# Tuning a nanobody against a tail assembly chaperone

The starting design is a nanobody that rests its three binding loops, CDR1 to CDR3, on the helices of a tail assembly chaperone and on an adjoining loop. All structures and binding effects here are computed, not measured.

Target sequence: MTNNVFTLQALREETKKQFEPFAIKLSDGSQCELKSTLRLSKEDRKTVKDSIDALSKMDYEDDSPEGLDKVVEIISKIFYAVADKPAKLLSDLHDDDKHIQVALMTKVLNAWIEDTEAGEA

Starting nanobody: ELQLVESGGGLVQAGGSLTVSCAASGRSFSIYNLGWSRQAPGKERELVAVIRRDGSTKYADTVKGRFTISRDNAKNTLYLQMNSLKPEDTAMYYCAAFLVSPRPGAYWGQGTQVTVSG

Predicted complex (target, then binder):
Amino acid sequence: MTNNVFTLQALREETKKQFEPFAIKLSDGSQCELKSTLRLSKEDRKTVKDSIDALSKMDYEDDSPEGLDKVVEIISKIFYAVADKPAKLLSDLHDDDKHIQVALMTKVLNAWIEDTEAGEA
Amino acid sequence: ELQLVESGGGLVQAGGSLTVSCAASGRSFSIYNLGWSRQAPGKERELVAVIRRDGSTKYADTVKGRFTISRDNAKNTLYLQMNSLKPEDTAMYYCAAFLVSPRPGAYWGQGTQVTVSG
């Protein structure tokens, strides 16, 4: 019978998707995978939580080179905690214009947050 | 991706009150700092109120004491209660969600018009 597919199979598939990484294609054609929060160690979860909190407390009107460097530093900590190829990812997100670099890094971070929050629901 | 839709704008008399709202779609609402900016015709966009993810608030001097920003993470909704409205509060009001700053890399809504008549 075609409609006796088990509910447990559907639940298993949905559950496995929550553990799947967020993948981004790098400029060299390879993929960088960012872990689901469900896959993070306790230490890495703490690093991510503390880093997001630190970003949220920064002076959002500060676009000085020092302020932008601090943003790059904090987001880089997150990528080192969650990405399988953080150095390659950061190299691809680099731009000599720090406003562009921060915007790109922020867009990737936002995409990962949206994906991992959906997986946690 | 996080999408933001403002509502609640309209025409109000000077001295009156109005609440504008911003509904977010997405499951990450609680992670972001949220803000309201406004833009009057011929002027640059002005950030008027921010509520951080920890609930702390900051207001532009021009609206301090008259405007109250609040968030309801359970409803994915940001509010701006505007009291003692003045004609100079007339503007398009935009909500924003951001980790770092309300500029490129932030999420922005399409805006809701508030018009204060004298």
């Amino acid at each position: 019978m075609t409609n006796n597919v088990f509910t447990l199979q559907a639940l298993r598939e949905e559950t496995k998707k929550q553990f799947e990484p967020f993948a981004i294609k790098l400029s060299d054609g390879s993929q960088c995978e960012l872990k689901s929060t469900l896959r993070l160690s306790k230490e890495d979860r703490k690093t991510v939580k503390d880093s997001i909190d630190a970003l949220s407390k920064m002076d959002y009107e500060d676009d000085s080179p020092e302020g932008l460097d601090k943003v790059v530093e904090i987001i880089s900590k997150i990528f080192y905690a969650v990405a399988d190829k953080p150095a390659k990812l950061l190299s691809d997100l680099h731009d000599d214009d720090k406003h562009i670099q921060v915007a790109l890094m922020t867009k990737v971070l936002n995409a990962w947050i949206e994906d991992t929050e959906a997986g946690e629901a | 991706e996080l999408q933001l839709v403002e509502s609640g704008g309209g025409l109000v008399q000077a001295g009156g009150s109005l609440t504008v709202s911003c509904a977010a779609s997405g499951r990450s609402f609680s992670i972001y700092n949220l803000g309201w900016s406004r833009q009057a015709p011929g002027k640059e966009r002005e950030l008027v109120a921010v509520i951080r993810r920890d609930g702390s608030t900051k207001y532009a001097d021009t609206v301090k004491g008259r405007f109250t920003i609040s968030r309801d993470n359970a409803k994915n909704t940001l509010y701006l209660q505007m009291n003692s409205l003045k004609p100079e509060d007339t503007a398009m009001y935009y909500c924003a969600a951001f980790l770092v700053s309300p500029r490129p890399g932030a999420y922005w809504g399409q805006g809701t018009q508030v018009t204060v008549s004298g």

Numbering runs sequentially along each chain, with no antibody scheme. In CDR1, S28 and Y32 hydrogen-bond to target E114, while I31 leans on target I113. N33 and CDR2's R52 bond to the backbone around target S56. Binder L47, V50, F98 and P102 gather around target Y60, and other CDR3 residues meet target V71, A103, L109 and N110.

Each mutant is compared with its parent, the best design so far, and only an improvement is carried forward.

## 1. What do Y32W, N33S and V100I do together?

This mutant ranks worse. In the parent, CDR1's Y32 and N33 hydrogen-bond to target E114 and the S56 backbone, and CDR3's V100 touches target V71. The substitutions may disturb those bonds or crowd the surface, but the mutant cannot be placed reliably, so the cause stays open.

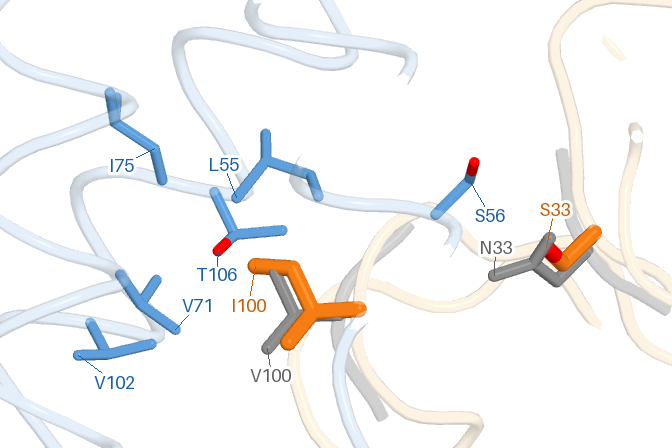
V100I and N33S, with old side chains in gray, new ones in orange and target residues, including S56 and V71, in blue. Here and below, any dashes link polar atoms that lie close in one sampled model; only those that persist from model to model count as bonds in the text.

## 2. How does S28G fare in CDR1?

S28G weakens the modelled interaction. Glycine has no hydroxyl to offer target E114, and binder Y32 loses its bond to that glutamate too. The backbone of binder E1 and L2 bonds to it instead, apparently without making up the loss.

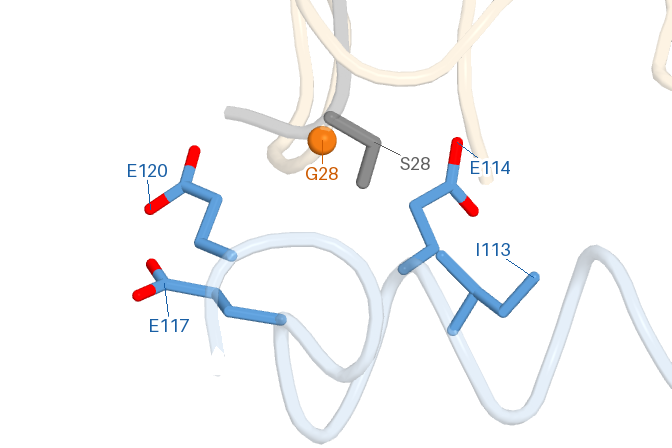
S28G beside target I113, E114 and E117.

## 3. What happens with I31K?

I31K makes a far poorer predicted binder, with no dependable pose. The parent's CDR1 isoleucine lies against target I113, so a likely problem is putting a charge where two hydrocarbon side chains meet.

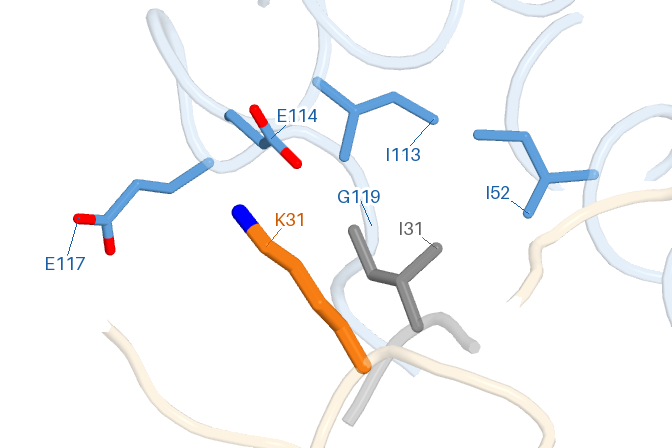
I31K near target I52, I113 and E117.

## 4. What about N33Y, V100I and Y107T?

The trio ranks far worse, and its position on the target is uncertain. It replaces the small CDR1 amide that bonds to target S56, enlarges the CDR3 residue facing target V71 and removes the ring resting on target N110. Any of these could contribute.

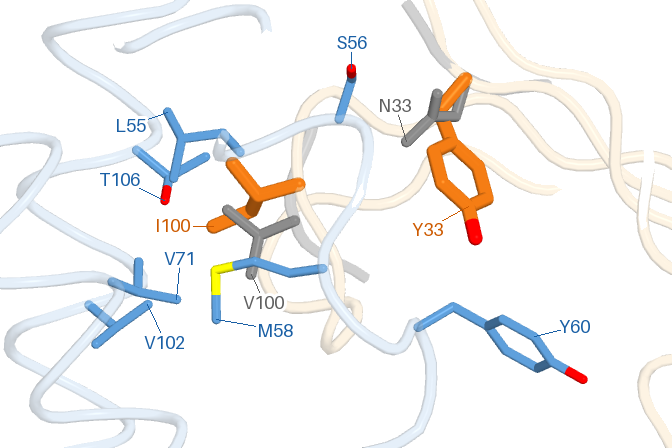
V100I and N33Y with target S56, Y60 and V71.

## 5. Where do N33I, R53H and V100I lead?

They are predicted to destabilize the complex greatly. Isoleucine cannot reproduce N33's side-chain hydrogen bond, and histidine has less reach than CDR2's R53, which lies against target S56. No trustworthy pose emerges. V100I has always come with a substitution at binder N33, so their effects cannot be separated.

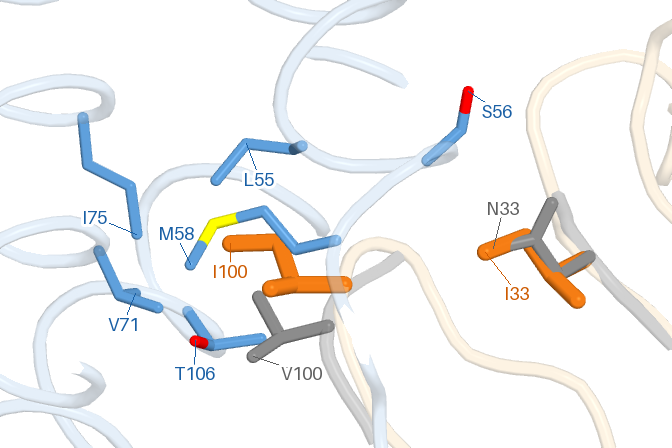
V100I and N33I, with the mutant laid onto the parent's pose, near target L55, S56 and V71.

## 6. How does S28G combine with R53Y?

The modelled interaction gets much weaker. Besides losing the serine that bonds to target E114, the binder trades a flexible, positive side chain near target S56 for a neutral ring. S28G alone costs less, which suggests R53Y adds harm, though there is no reliable structure to show how.

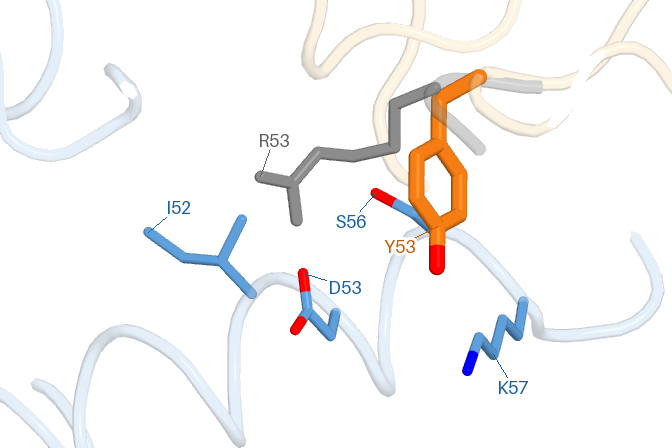
R53Y facing target D53, S56 and K57.

## 7. What do V100A and R103H change in CDR3?

This pair ranks far better and becomes the parent. A100 keeps valine's contact with target V71 and also meets target M58, although binder I31 leaves target I113. R103 only grazes target D63, and H103 finds no consistent partner. The smaller alanine may let the loop settle more comfortably, but neither substitution is tested alone.

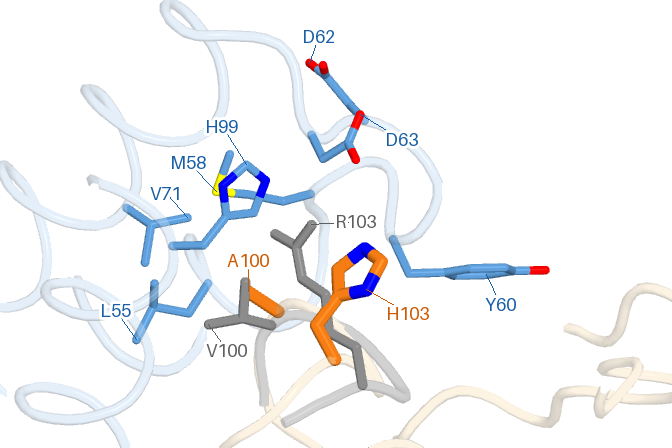
V100A and R103H among target M58, Y60, D63 and V71.

## 8. What is the effect of Y107F?

Y107F gives a better predicted binder and is carried forward. The CDR3 ring still rests on target N110 and now reaches target E114, which also gains a hydrogen bond from the backbone of binder L2. The ring seems to be the useful part, perhaps fitting more easily without its hydroxyl.

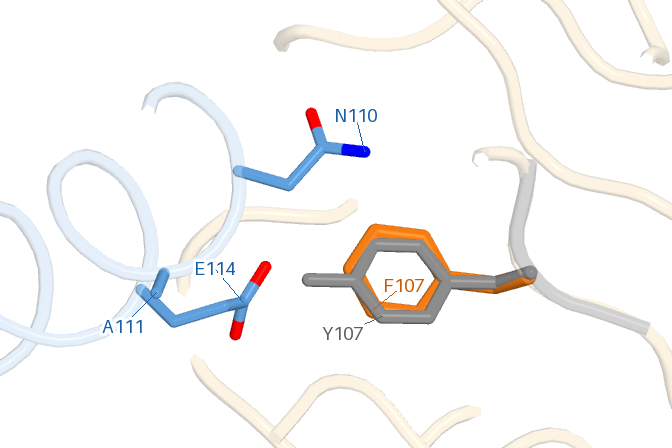
Y107F next to target N110, A111 and E114.

## 9. How do I31K and S101G compare with the parent?

They rank far worse. I31 now lies against target E117, and lysine turns that contact into a salt bridge, yet binder R53 loses its contact with target S56. CDR3 position 101 only brushes target Y60 either way. Glycine may loosen the loop, but the earlier I31K result also casts suspicion on lysine. A new salt bridge does not guarantee a gain.

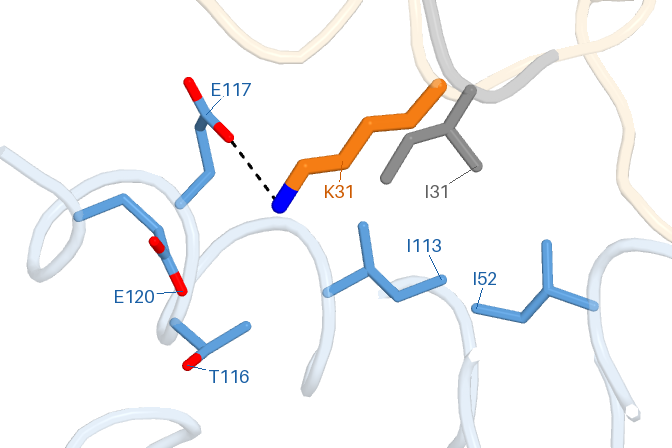
I31K with target I113, E117 and E120.

## 10. What does G105P do?

G105P leaves the ranking about the same. Proline has no backbone NH, and the hydrogen bond from this CDR3 position to target N110 disappears with no lasting contact in its place. A stiffer loop might offset the loss. The parent keeps glycine.

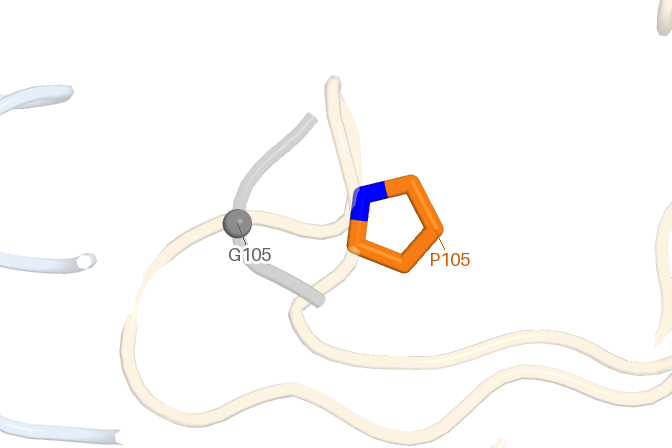
G105P, with the old binder laid onto the new pose and no target residue near enough to draw.

## 11. How does S28K play out?

S28K is predicted to destabilize the complex. The CDR1 lysine looks busy: it touches target I113 and E117, makes a backbone hydrogen bond to the latter and forms a salt bridge with target E120. However, serine's bond to target E114 is gone. As with S28G, that short polar link appears to be worth more than its replacements.

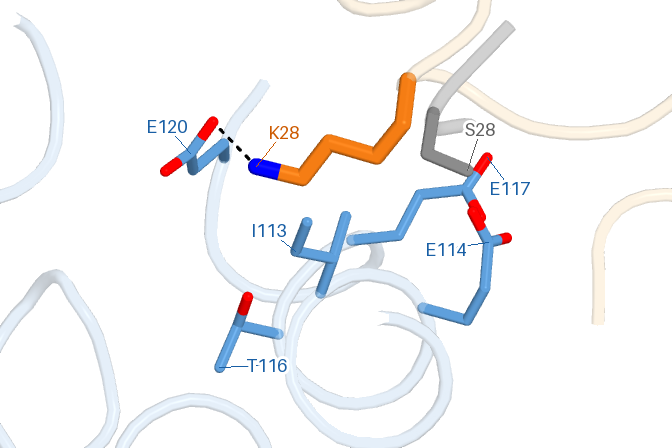
S28K alongside target I113, E114, E117 and E120.

## 12. What follows from I31V, A100V and F107Y?

The result is a far poorer predicted binder. In CDR1, position 31 shifts from target E117 to I52, and binder S28 loses its bond to target E114, although the restored Y107 gains one. Position 100 moves from target M58 to V71. Two substitutions undo parts of earlier gains in CDR3, a plausible source of the drop.

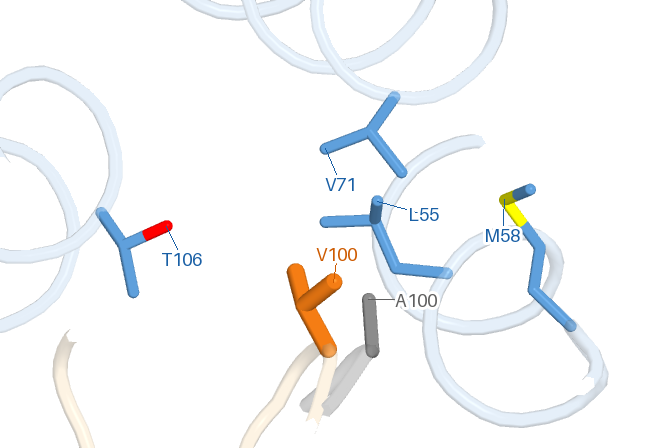
A100V near target L55, M58 and V71.

## 13. What about I31V, P102I and G105P?

The modelled interaction gets stronger, and all three enter the parent. CDR1's V31 touches target I113 as well as E117. In CDR3, I102 replaces proline's packing against target Y60 with a backbone-to-backbone hydrogen bond, possibly using the NH that proline lacks. P105 gives up glycine's bond to target N110 but now lies against target A103, T106 and K107.

Binder L2, Y32 and F107 lose contacts with target E114, while binder R27, Y32 and A100 gain packing elsewhere. Since G105P alone is neutral, its fit probably depends on the accompanying changes.

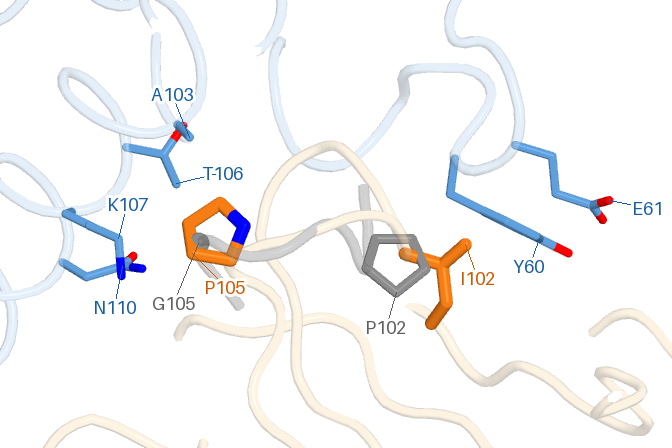
G105P and P102I with target Y60, A103, T106 and K107.

## 14. How do S28P, H103F and P104W fare?

Together they rank far worse. P28 touches target I113 but cannot keep serine's bond to target E114. In CDR3, H103 by now bonds to the backbone of target E61, whereas phenylalanine merely lies against the acidic E61 and D63. W104 spreads over target L68, H99, V102 and A103, where proline hardly makes contact. The added packing apparently cannot pay for the other changes.

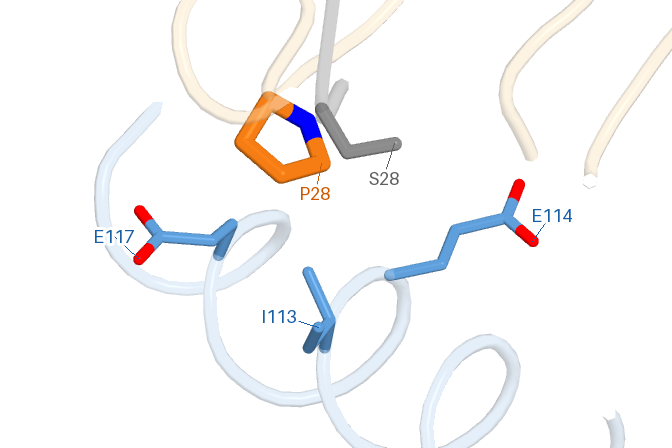
S28P beside target I113, E114 and E117.

## 15. What happens with R53Q and P104T?

Predicted binding weakens sharply, and no convincing pose remains. In this parent, CDR2's R53 forms a salt bridge with target D53, which neutral glutamine cannot make. P104 only skims target A103, though replacing it could reshape CDR3.

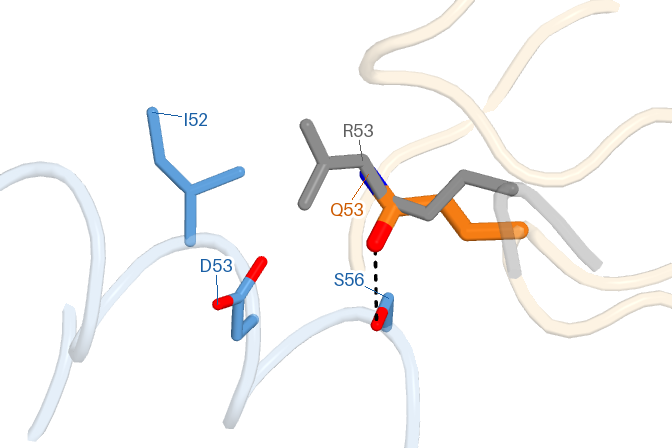
R53Q opposite target I52, D53 and S56.

## 16. What does R53N do alone?

R53N ranks far worse. Asparagine hydrogen-bonds to target S56 but loses arginine's packing there and its salt bridge to target D53. This isolates the CDR2 position and suggests that it needs arginine's charge, reach or both.

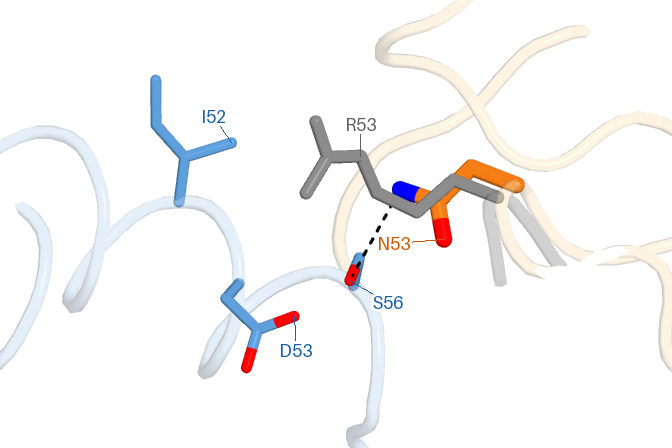
R53N with target I52, D53 and S56.

## 17. Where do G26S, N33I and R52K lead?

They make the modelled interaction much weaker. In CDR1, I33 still touches target S56 but no longer bonds to its backbone. In CDR2, K52 loses arginine's bonds to the target S56 and M58 backbone, along with its packing on target K57 and Y60. S26 gains a bond to target E114, which glycine only grazes, while binder S28 loses its own. The lost hold on the target backbone is a likely cause, though no substitution is isolated.

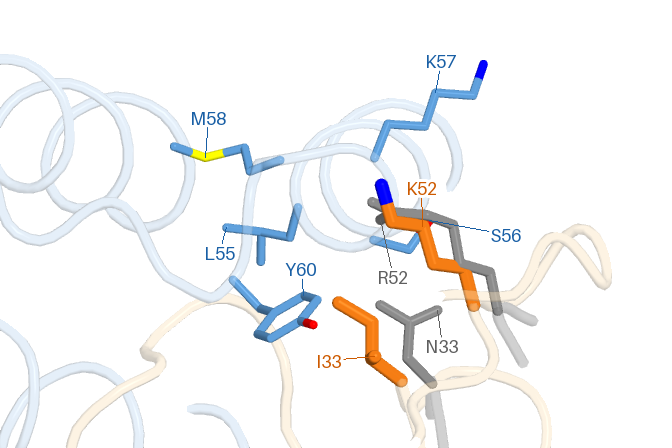
R52K and N33I near target S56, K57, M58 and Y60.

## What does this target want from a binder?

The best design is mutant 13, which carries I31V, V100A, P102I, R103H, G105P and Y107F. It ranks far better than the start, and its interface is predicted with confidence.

Final nanobody: ELQLVESGGGLVQAGGSLTVSCAASGRSFSVYNLGWSRQAPGKERELVAVIRRDGSTKYADTVKGRFTISRDNAKNTLYLQMNSLKPEDTAMYYCAAFLASIHPPAFWGQGTQVTVSG

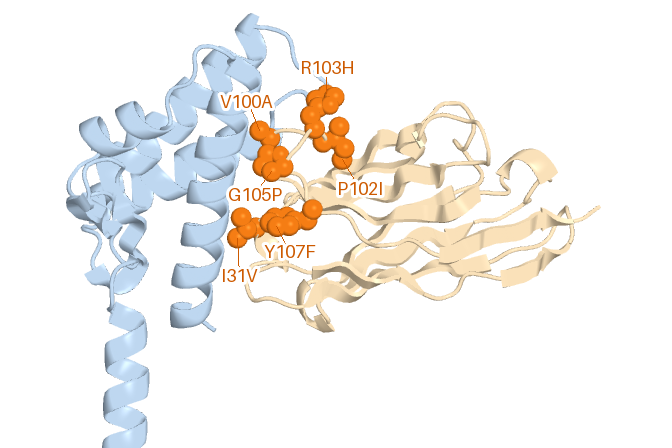
The whole final complex, with the target in pale blue, the binder in pale orange and side chains that differ from the start as orange spheres.

The predictions favor keeping specific polar anchors: binder S28 for target E114, binder R53 for target D53 and, on less direct evidence, binder N33 and R52 for the backbone around target S56 and M58. Binder L47, V50 and F98 surround target Y60, though they are never varied.

Around these anchors, the favored side chains are mostly nonpolar: valine or isoleucine at binder position 31, a small alanine at 100 near target L55, and phenylalanine at 107 against target N110. Binder I102 and H103 bond to the backbone of the target loop and P105 rests on a helix, but these three show gains only in combinations.

The predictions argue against lysine at binder positions 28 and 31, against replacing R53 and, more tentatively, against bulk at 100. Above all, they discourage trading one of the polar anchors for a side chain that simply touches more of the target.